Designing a minibinder against a PD(D/E)XK endonuclease domain-containing protein

The target was a PD(D/E)XK endonuclease domain-containing protein, or possibly one domain of it: MSVADNADWGRTVETAACERWPLEHVAGDDSEPDWFDARFVAPLETELAPVPIVEAGTPVEVKSCRRRYQGRYGRWWIKRESHEQLLEAGGEYVLAVTDRSGIVRMSLLDAETVDCLFSTWWGTGNGGKDAEEYRQVPWTAVFDDLVGQGGEVL

The starting design was a 91-residue helical minibinder: HSEDEDEDEEAFLIILALFRSGNFDKFADNEEYVEILASILFSPSTSPETRAEAMAILREMLKEAVEKGNRERAREVLRVILEIRDRIFRQ

In silico complex, binder last:
């Protein structure tokens, strides 16, 4: 059993996201676009008076990073092409933070709000063909770091 | 006090007018505006249209706070956004 084996927590987070929200995993077969990881199979509703809800069919990207990596906060990698497609589709992110104990933070956040967290894109190299532009977002931009000070609760 | 809810709705309409007129930079740093928007968003009587407008304004406030490097303000605005979205999942 190697569930907690390495930095490849993405599949574990996808499974947890599909358990917490009404999502189905997109397998990326020939009939499905594979630029996003999951989609809603039912709308999200609220117990309070109406708020904007997430509609069934909404695409979801699942991003995870480590709580700490080499003494620094982990960062989510957001690729420009996928992000812009998600924005156009009115999609959502699942943003997760992991460590050796598992998922320590996980939240759903609309792509429009995530877009507000940065204003520029970084290049990955000489941009000839398929130049990838991306942004790294430290998880502390979204979540507080309650480092074992008695205030940490999950 | 409960009379602040009527004042919050009136203040929200002013904020909305400033937002729609493009005078965003005049209110983006106003700490009271985040509190007003939060009050609107957490009120059970707020219409879906009003919630969507309040969310759009909060996103613009977040964007400006990030662009200006005001990390404390950005976190404060984002906390409100996260709290309302967390309530979406409580059924």
């Amino acid at each position: 059993m190697s569930v907690a084996d390495n930095a490849d927590w993405g599949r574990t987070v996808e499974t947890a996201a599909c358990e917490r929200w009404p999502l189905e995993h997109v397998a990326g077969d020939d009939s499905e676009p594979d630029w996003f990881d999951a989609r809603f199979v039912a709308p999200l509703e609220t117990e309070l008076a109406p708020v904007p809800i997430v509609e069934a069919g909404t695409p979801v990207e699942v991003k995870s990073c480590r709580r700490r990596y080499q003494g620094r906060y982990g960062r989510w990698w957001i690729k420009r092409e996928s992000h812009e497609q998600l924005l156009e589709a009115g999609g959502e992110y699942v943003l997760a933070v992991t460590d050796r104990s598992g998922i320590v933070r996980m939240s759903l956040l609309d792509a429009e709000t995530v877009d507000c967290l940065f204003s520029t894109w970084w290049g990955t190299g000489n941009g000839g063909k398929d130049a990838e532009e991306y942004r790294q977002v430290p998880w502390t931009a979204v979540f507080d770091d309650l480092v074992g000070q008695g205030g940490e609760v999950l | 006090h409960s009379e602040d809810e009527d004042e919050d709705e009136e203040a929200f309409l002013i904020i909305l007018a400033l937002f729609r007129s493009g005078n965003f930079d005049k209110f983006a740093d106003n700490e009271e505006y985040v509190e007003i928007l939060a009050s609107i968003l957490f009120s059970p009587s707020t219409s879906p249209e009003t919630r969507a407008e309040a969310m759009a304004i909060l996103r613009e406030m977040l964007k400006e706070a990030v662009e200006k490097g005001n990390r404390e303000r950005a976190r404060e605005v984002l906390r409100v956004i996260l709290e309302i979205r967390d309530r979406i999942f409580r059924q």

The target's site combined a nonpolar patch (Leu109, Cys116, Leu117, Val142), acidic residues (Glu92, Asp110, Glu112, Asp144) and a loop from Leu44 to Val54. The binder met it with helices 3 and 4. All structures and outcomes here were model predictions, untested by experiment. Every substitution was in the binder, and each mutant was compared with the parent sequence, meaning the best design up to that point.

1. A52G changed a residue with no stable target contact, and F89W one lying against target Leu44 and Leu108. Predicted binding was essentially unchanged, and the parent sequence was retained. Trp89 kept target Leu108 and exchanged Leu44 for Arg20 and Trp21, perhaps an even trade.

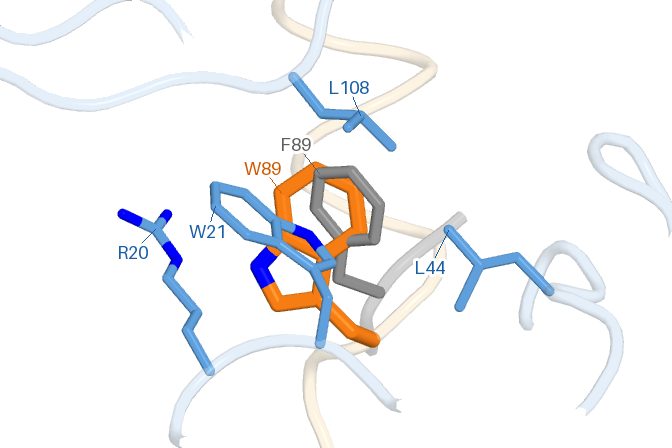
F89W near target Arg20, Trp21, Leu44 and Leu108, with the old side chain gray, the new one orange and target residues blue. In every panel, a dashed line is a polar contact in that particular model; the text goes by what most predictions agree on, which may be fewer bonds.

2. R87K and I88L altered helix 4, where Arg87 touched target Leu48 and Ile88 only grazed the same loop. The mutant ranked about level and was set aside. Lys87 lost contact, while Leu88 met target Thr46 and Leu48 and hydrogen-bonded to Thr46 through its backbone, possibly compensating.

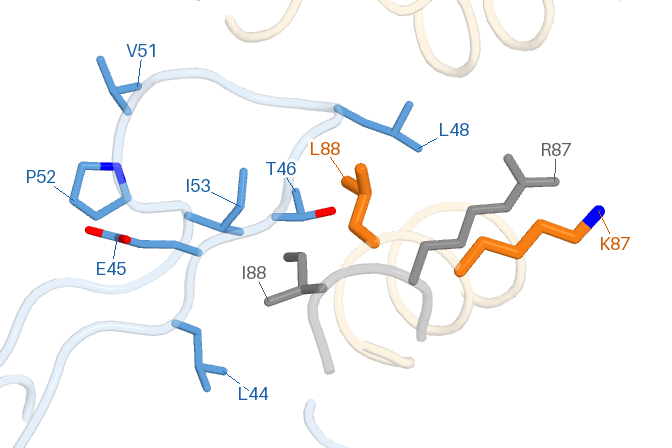
I88L and R87K near target Glu45, Thr46, Leu48 and Pro52.

3. R51Q and R59Y replaced two arginines. Arg51 rested on target Ala49 and Val51, while Arg59 formed salt bridges with target Asp110 and Glu112. Predicted affinity decreased. Gln51 hydrogen-bonded to the target loop's backbone and Tyr59 to target Asp110, but these bonds probably could not replace the charge pairing.

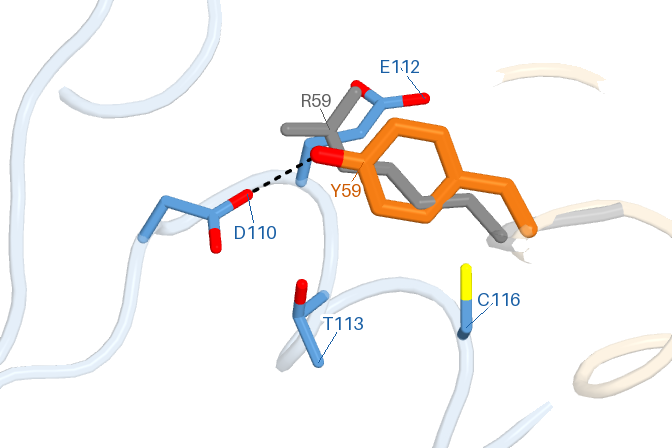
R59Y with target Asp110, Glu112, Thr113 and Cys116.

4. R51K changed the same Arg51, and L62D replaced a leucine seated on target Cys116 and Leu117. This mutant ranked far worse. No reliable binding arrangement emerged, plausibly because burying a carboxylate against nonpolar side chains is costly.

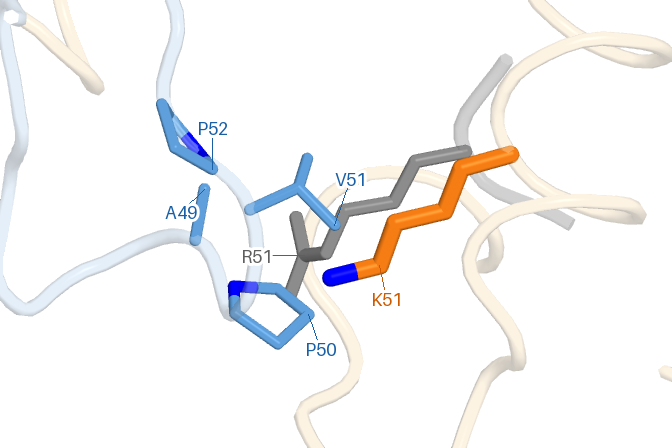
R51K beside target Ala49, Pro50, Val51 and Pro52.

5. R59S, L78F and R87H replaced the salt-bridging Arg59, a leucine touching target Val142 and an arginine touching target Leu48. The combination greatly underperformed in silico. The complex could not be modelled with confidence; lost charge pairing and added bulk were both possible causes.

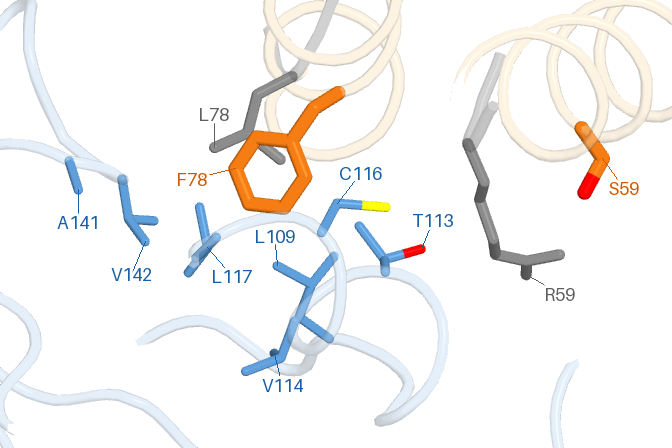
L78F and R59S near target Leu109, Thr113, Leu117 and Val142.

6. R51M again changed the arginine on the target loop, this time with R85V. Arg85 had paired with target Glu92 and Asp110 and hydrogen-bonded to the Leu108 backbone. Predicted binding was weaker. Met51 only brushed target Thr46, and Val85 simply leaned on target Leu108, suggesting that the lost polar bonds mattered.

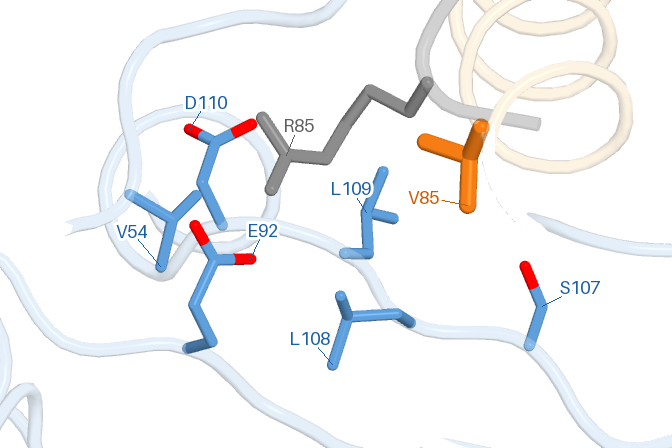
R85V with target Glu92, Leu108, Leu109 and Asp110.

7. P44R, R59F and F89Y changed a loop proline without a steady partner, the salt-bridging Arg59 and the ring on target Leu44 and Leu108. Together they were computed to be highly unfavorable. Arg44 paired with target Glu47 and Tyr89 added target Ile53, but Phe59 made no salt bridges and binder Leu62 lost target Leu117. The losses apparently outweighed the gains.

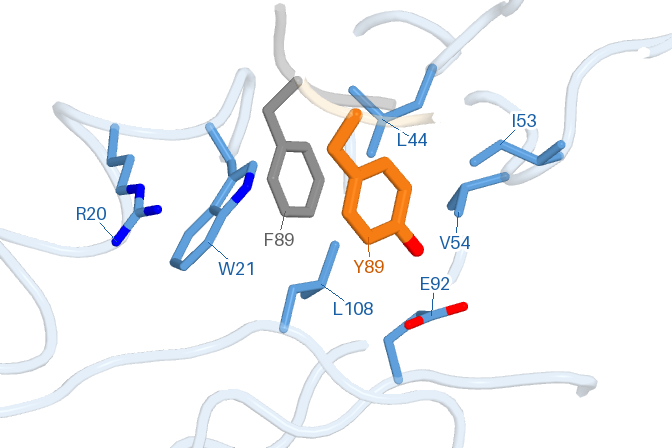
F89Y near target Leu44, Ile53 and Leu108.

8. P44S changed that proline again, while L82A shortened a side chain touching target Leu109 and Val142. The mutant ranked worse. Ser44 skimmed target Leu48, Ala82 held no contact, and binder Arg85 lost its links to target Leu108 and Leu109. Alanine probably left a gap in the nonpolar interface.

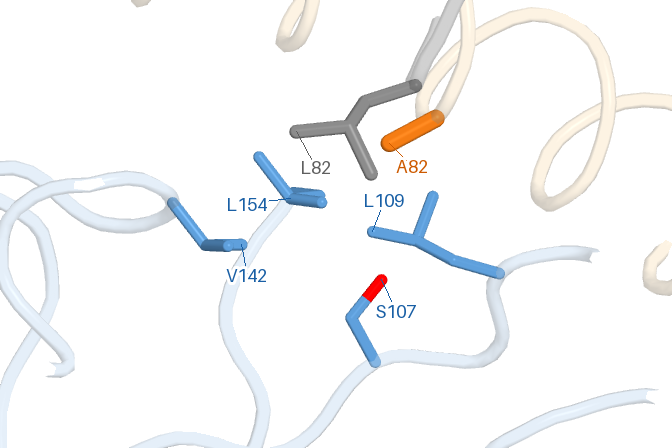
L82A near target Leu109 and Val142.

9. P48K and L62M altered helix 3, where Pro48 met target Pro50 and Leu62 met target Cys116 and Leu117. The pair underperformed in silico. Lys48 shifted to target Val51, and Met62 kept leucine's partners while adding target Thr113, so the contacts did not explain the decline.

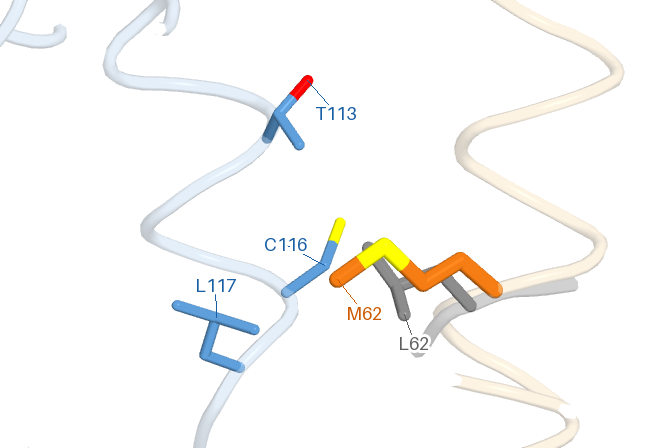
L62M with target Thr113, Cys116 and Leu117.

10. F42L, E64R and E67D changed peripheral residues, of which Glu67 grazed target Ser119 and the others had no lasting contact. Predicted affinity increased, and this mutant became the parent sequence. Leu42 brushed target Leu48, Arg64 stayed clear, and Asp67 still grazed target Ser119. Binder Leu78 gained target Leu117, hinting at better seating, though no single substitution could be credited.

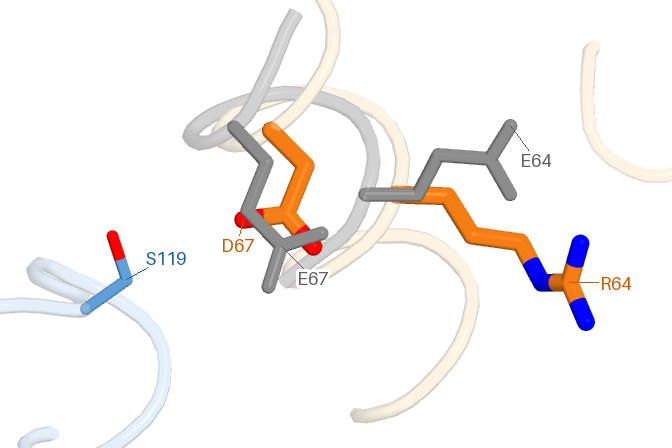
E67D and E64R with target Ser119.

11. V66Q, R75T and L78Y replaced residues touching target Leu117, Asp144, and both Leu117 and Val142, respectively. Predicted binding was much weaker. The binder could not be placed reliably, perhaps because polar groups and a large ring suited the nonpolar patch poorly.

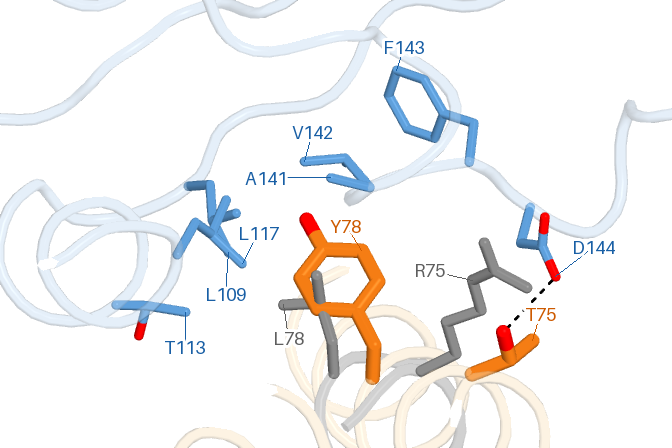
L78Y and R75T near target Leu117, Val142 and Asp144.

12. N30S and D86Q changed two residues with no consistent target contact. The mutant outperformed the parent sequence in silico and replaced it. Neither new residue engaged the target, but binder Arg90 gained a salt bridge with target Glu47, while some contacts with target Leu108 and Asp144 disappeared. Removing a negative charge may have helped against this acidic site, although the contacts left the cause unclear.

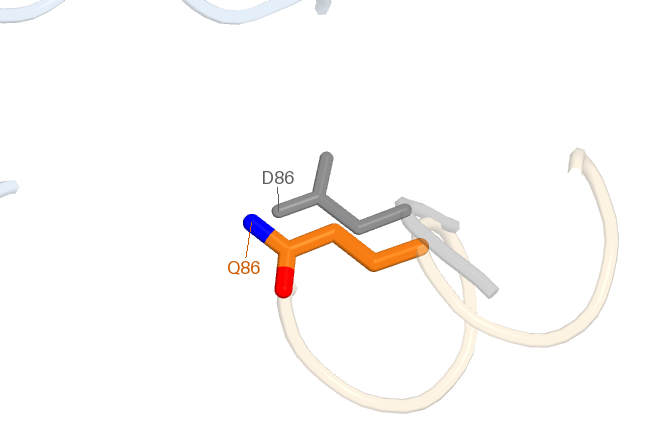
D86Q, with no target residue close enough to draw.

13. L78M changed the leucine on target Leu117 and Val142, and R87K an arginine that now only skimmed target Leu48. The pair was computed to be favorable and was carried forward. Met78 kept leucine's partners and reached target Leu109 and Thr113, although binder Leu82 gave up Leu109. Lys87 remained marginal, so methionine's flexible reach was a plausible explanation, though it was not tested alone.

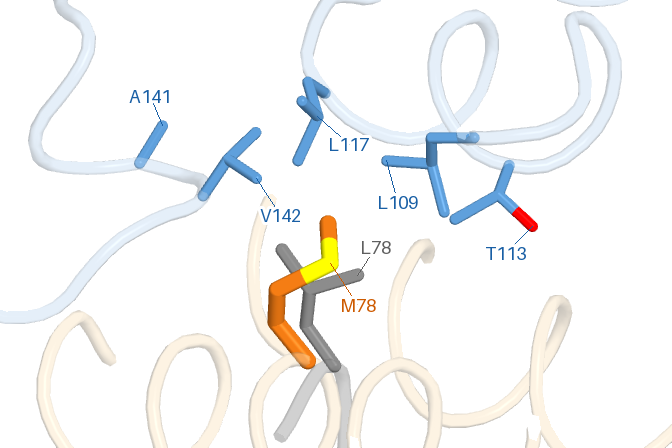
L78M with target Leu109, Thr113, Leu117 and Val142.

14. E31P altered a residue without target contact, and M78F replaced the methionine spanning target Leu109, Thr113, Leu117 and Val142. Predicted affinity decreased sharply. Pro31 made no contact and Phe78 touched the same residues as methionine, but binder Leu62 lost target Leu117. The rigid ring may have disturbed neighboring packing, or proline may have strained helix 2.

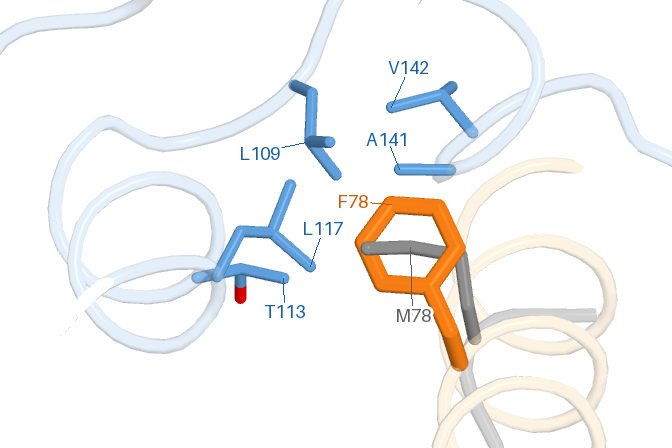
M78F with target Leu109, Thr113, Leu117 and Val142.

15. E10A and A11K, at helix 1 positions lacking target contact, accompanied M78F on the same nonpolar patch. The mutant ranked far worse. Ala10 and Lys11 stayed off the target, Phe78 kept methionine's partners, and binder Leu62 again lost target Leu117. The same loss with different companion substitutions pointed toward phenylalanine as the cause.

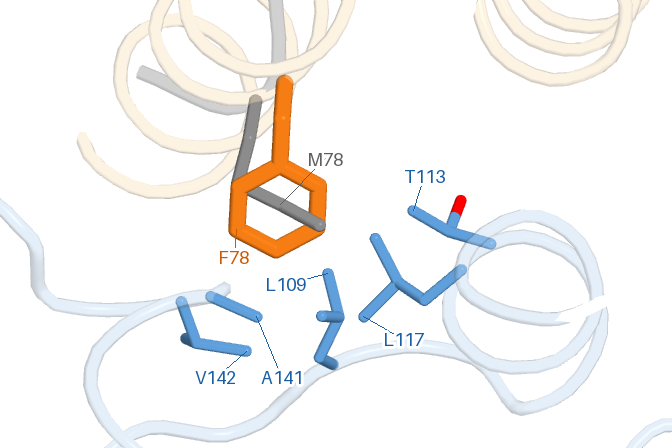
M78F near target Leu109, Thr113, Leu117, Ala141 and Val142.

16. L42N and R75V replaced a leucine by now resting on target Leu48 and an arginine hydrogen-bonded to the backbone of target Thr140. Predicted binding was weaker. Asn42 lost contact, Val75 touched target Asp144 instead, and binder Ile88, Phe89 and Arg90 each lost a contact with the target loop. A looser hold on both edges of the site was the likely reason.

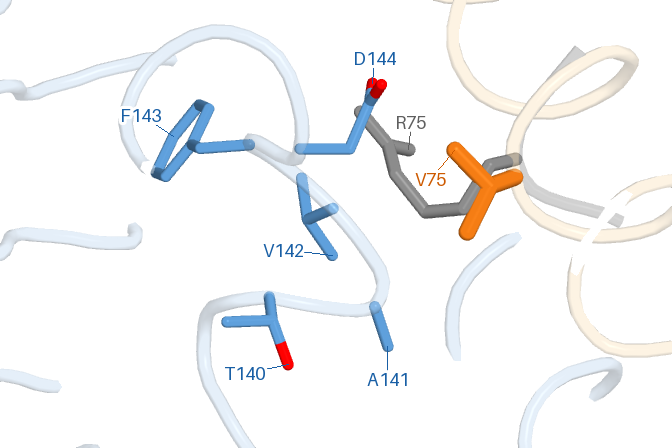
R75V near target Thr140, Val142 and Asp144.

The best design was mutant 13, carrying N30S, F42L, E64R, E67D, L78M, D86Q and R87K. It ranked far better than the start, and its interface was predicted with confidence. Its sequence was: HSEDEDEDEEAFLIILALFRSGNFDKFADSEEYVEILASILLSPSTSPETRAEAMAILREMLKRAVDKGNRERAREVMRVILEIRQKIFRQ

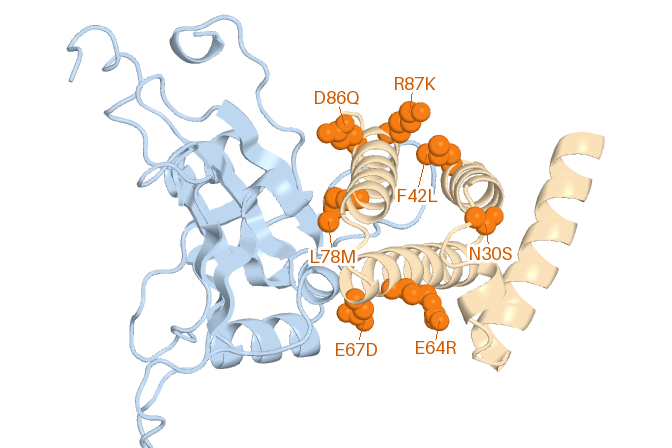
The final complex, with the target pale blue, the binder pale orange and side chains that differ from the start as orange spheres.

The predictions favored aliphatic side chains over the target's nonpolar patch: binder Leu62 and Val66 on target Leu117, binder Leu82 on target Val142, and a flexible Met78 touching both. They also favored binder Arg59 and Arg85, which between them paired with target Glu92, Asp110 and Glu112. At the edges, binder Arg79 and Arg90 formed salt bridges with target Asp144 and Glu47, and binder Arg75 bonded to the target backbone. Nonpolar binder Leu42, Ile88 and Phe89 covered the target loop, with positions 88 and 89 tolerating similar side chains.

Because substitutions always came in groups, lessons about single positions remained inferences. Within that limit, the predictions argued against removing the binder's charges at 59 and 85, placing an acid at 62, shortening 82 or putting an aromatic ring at 78.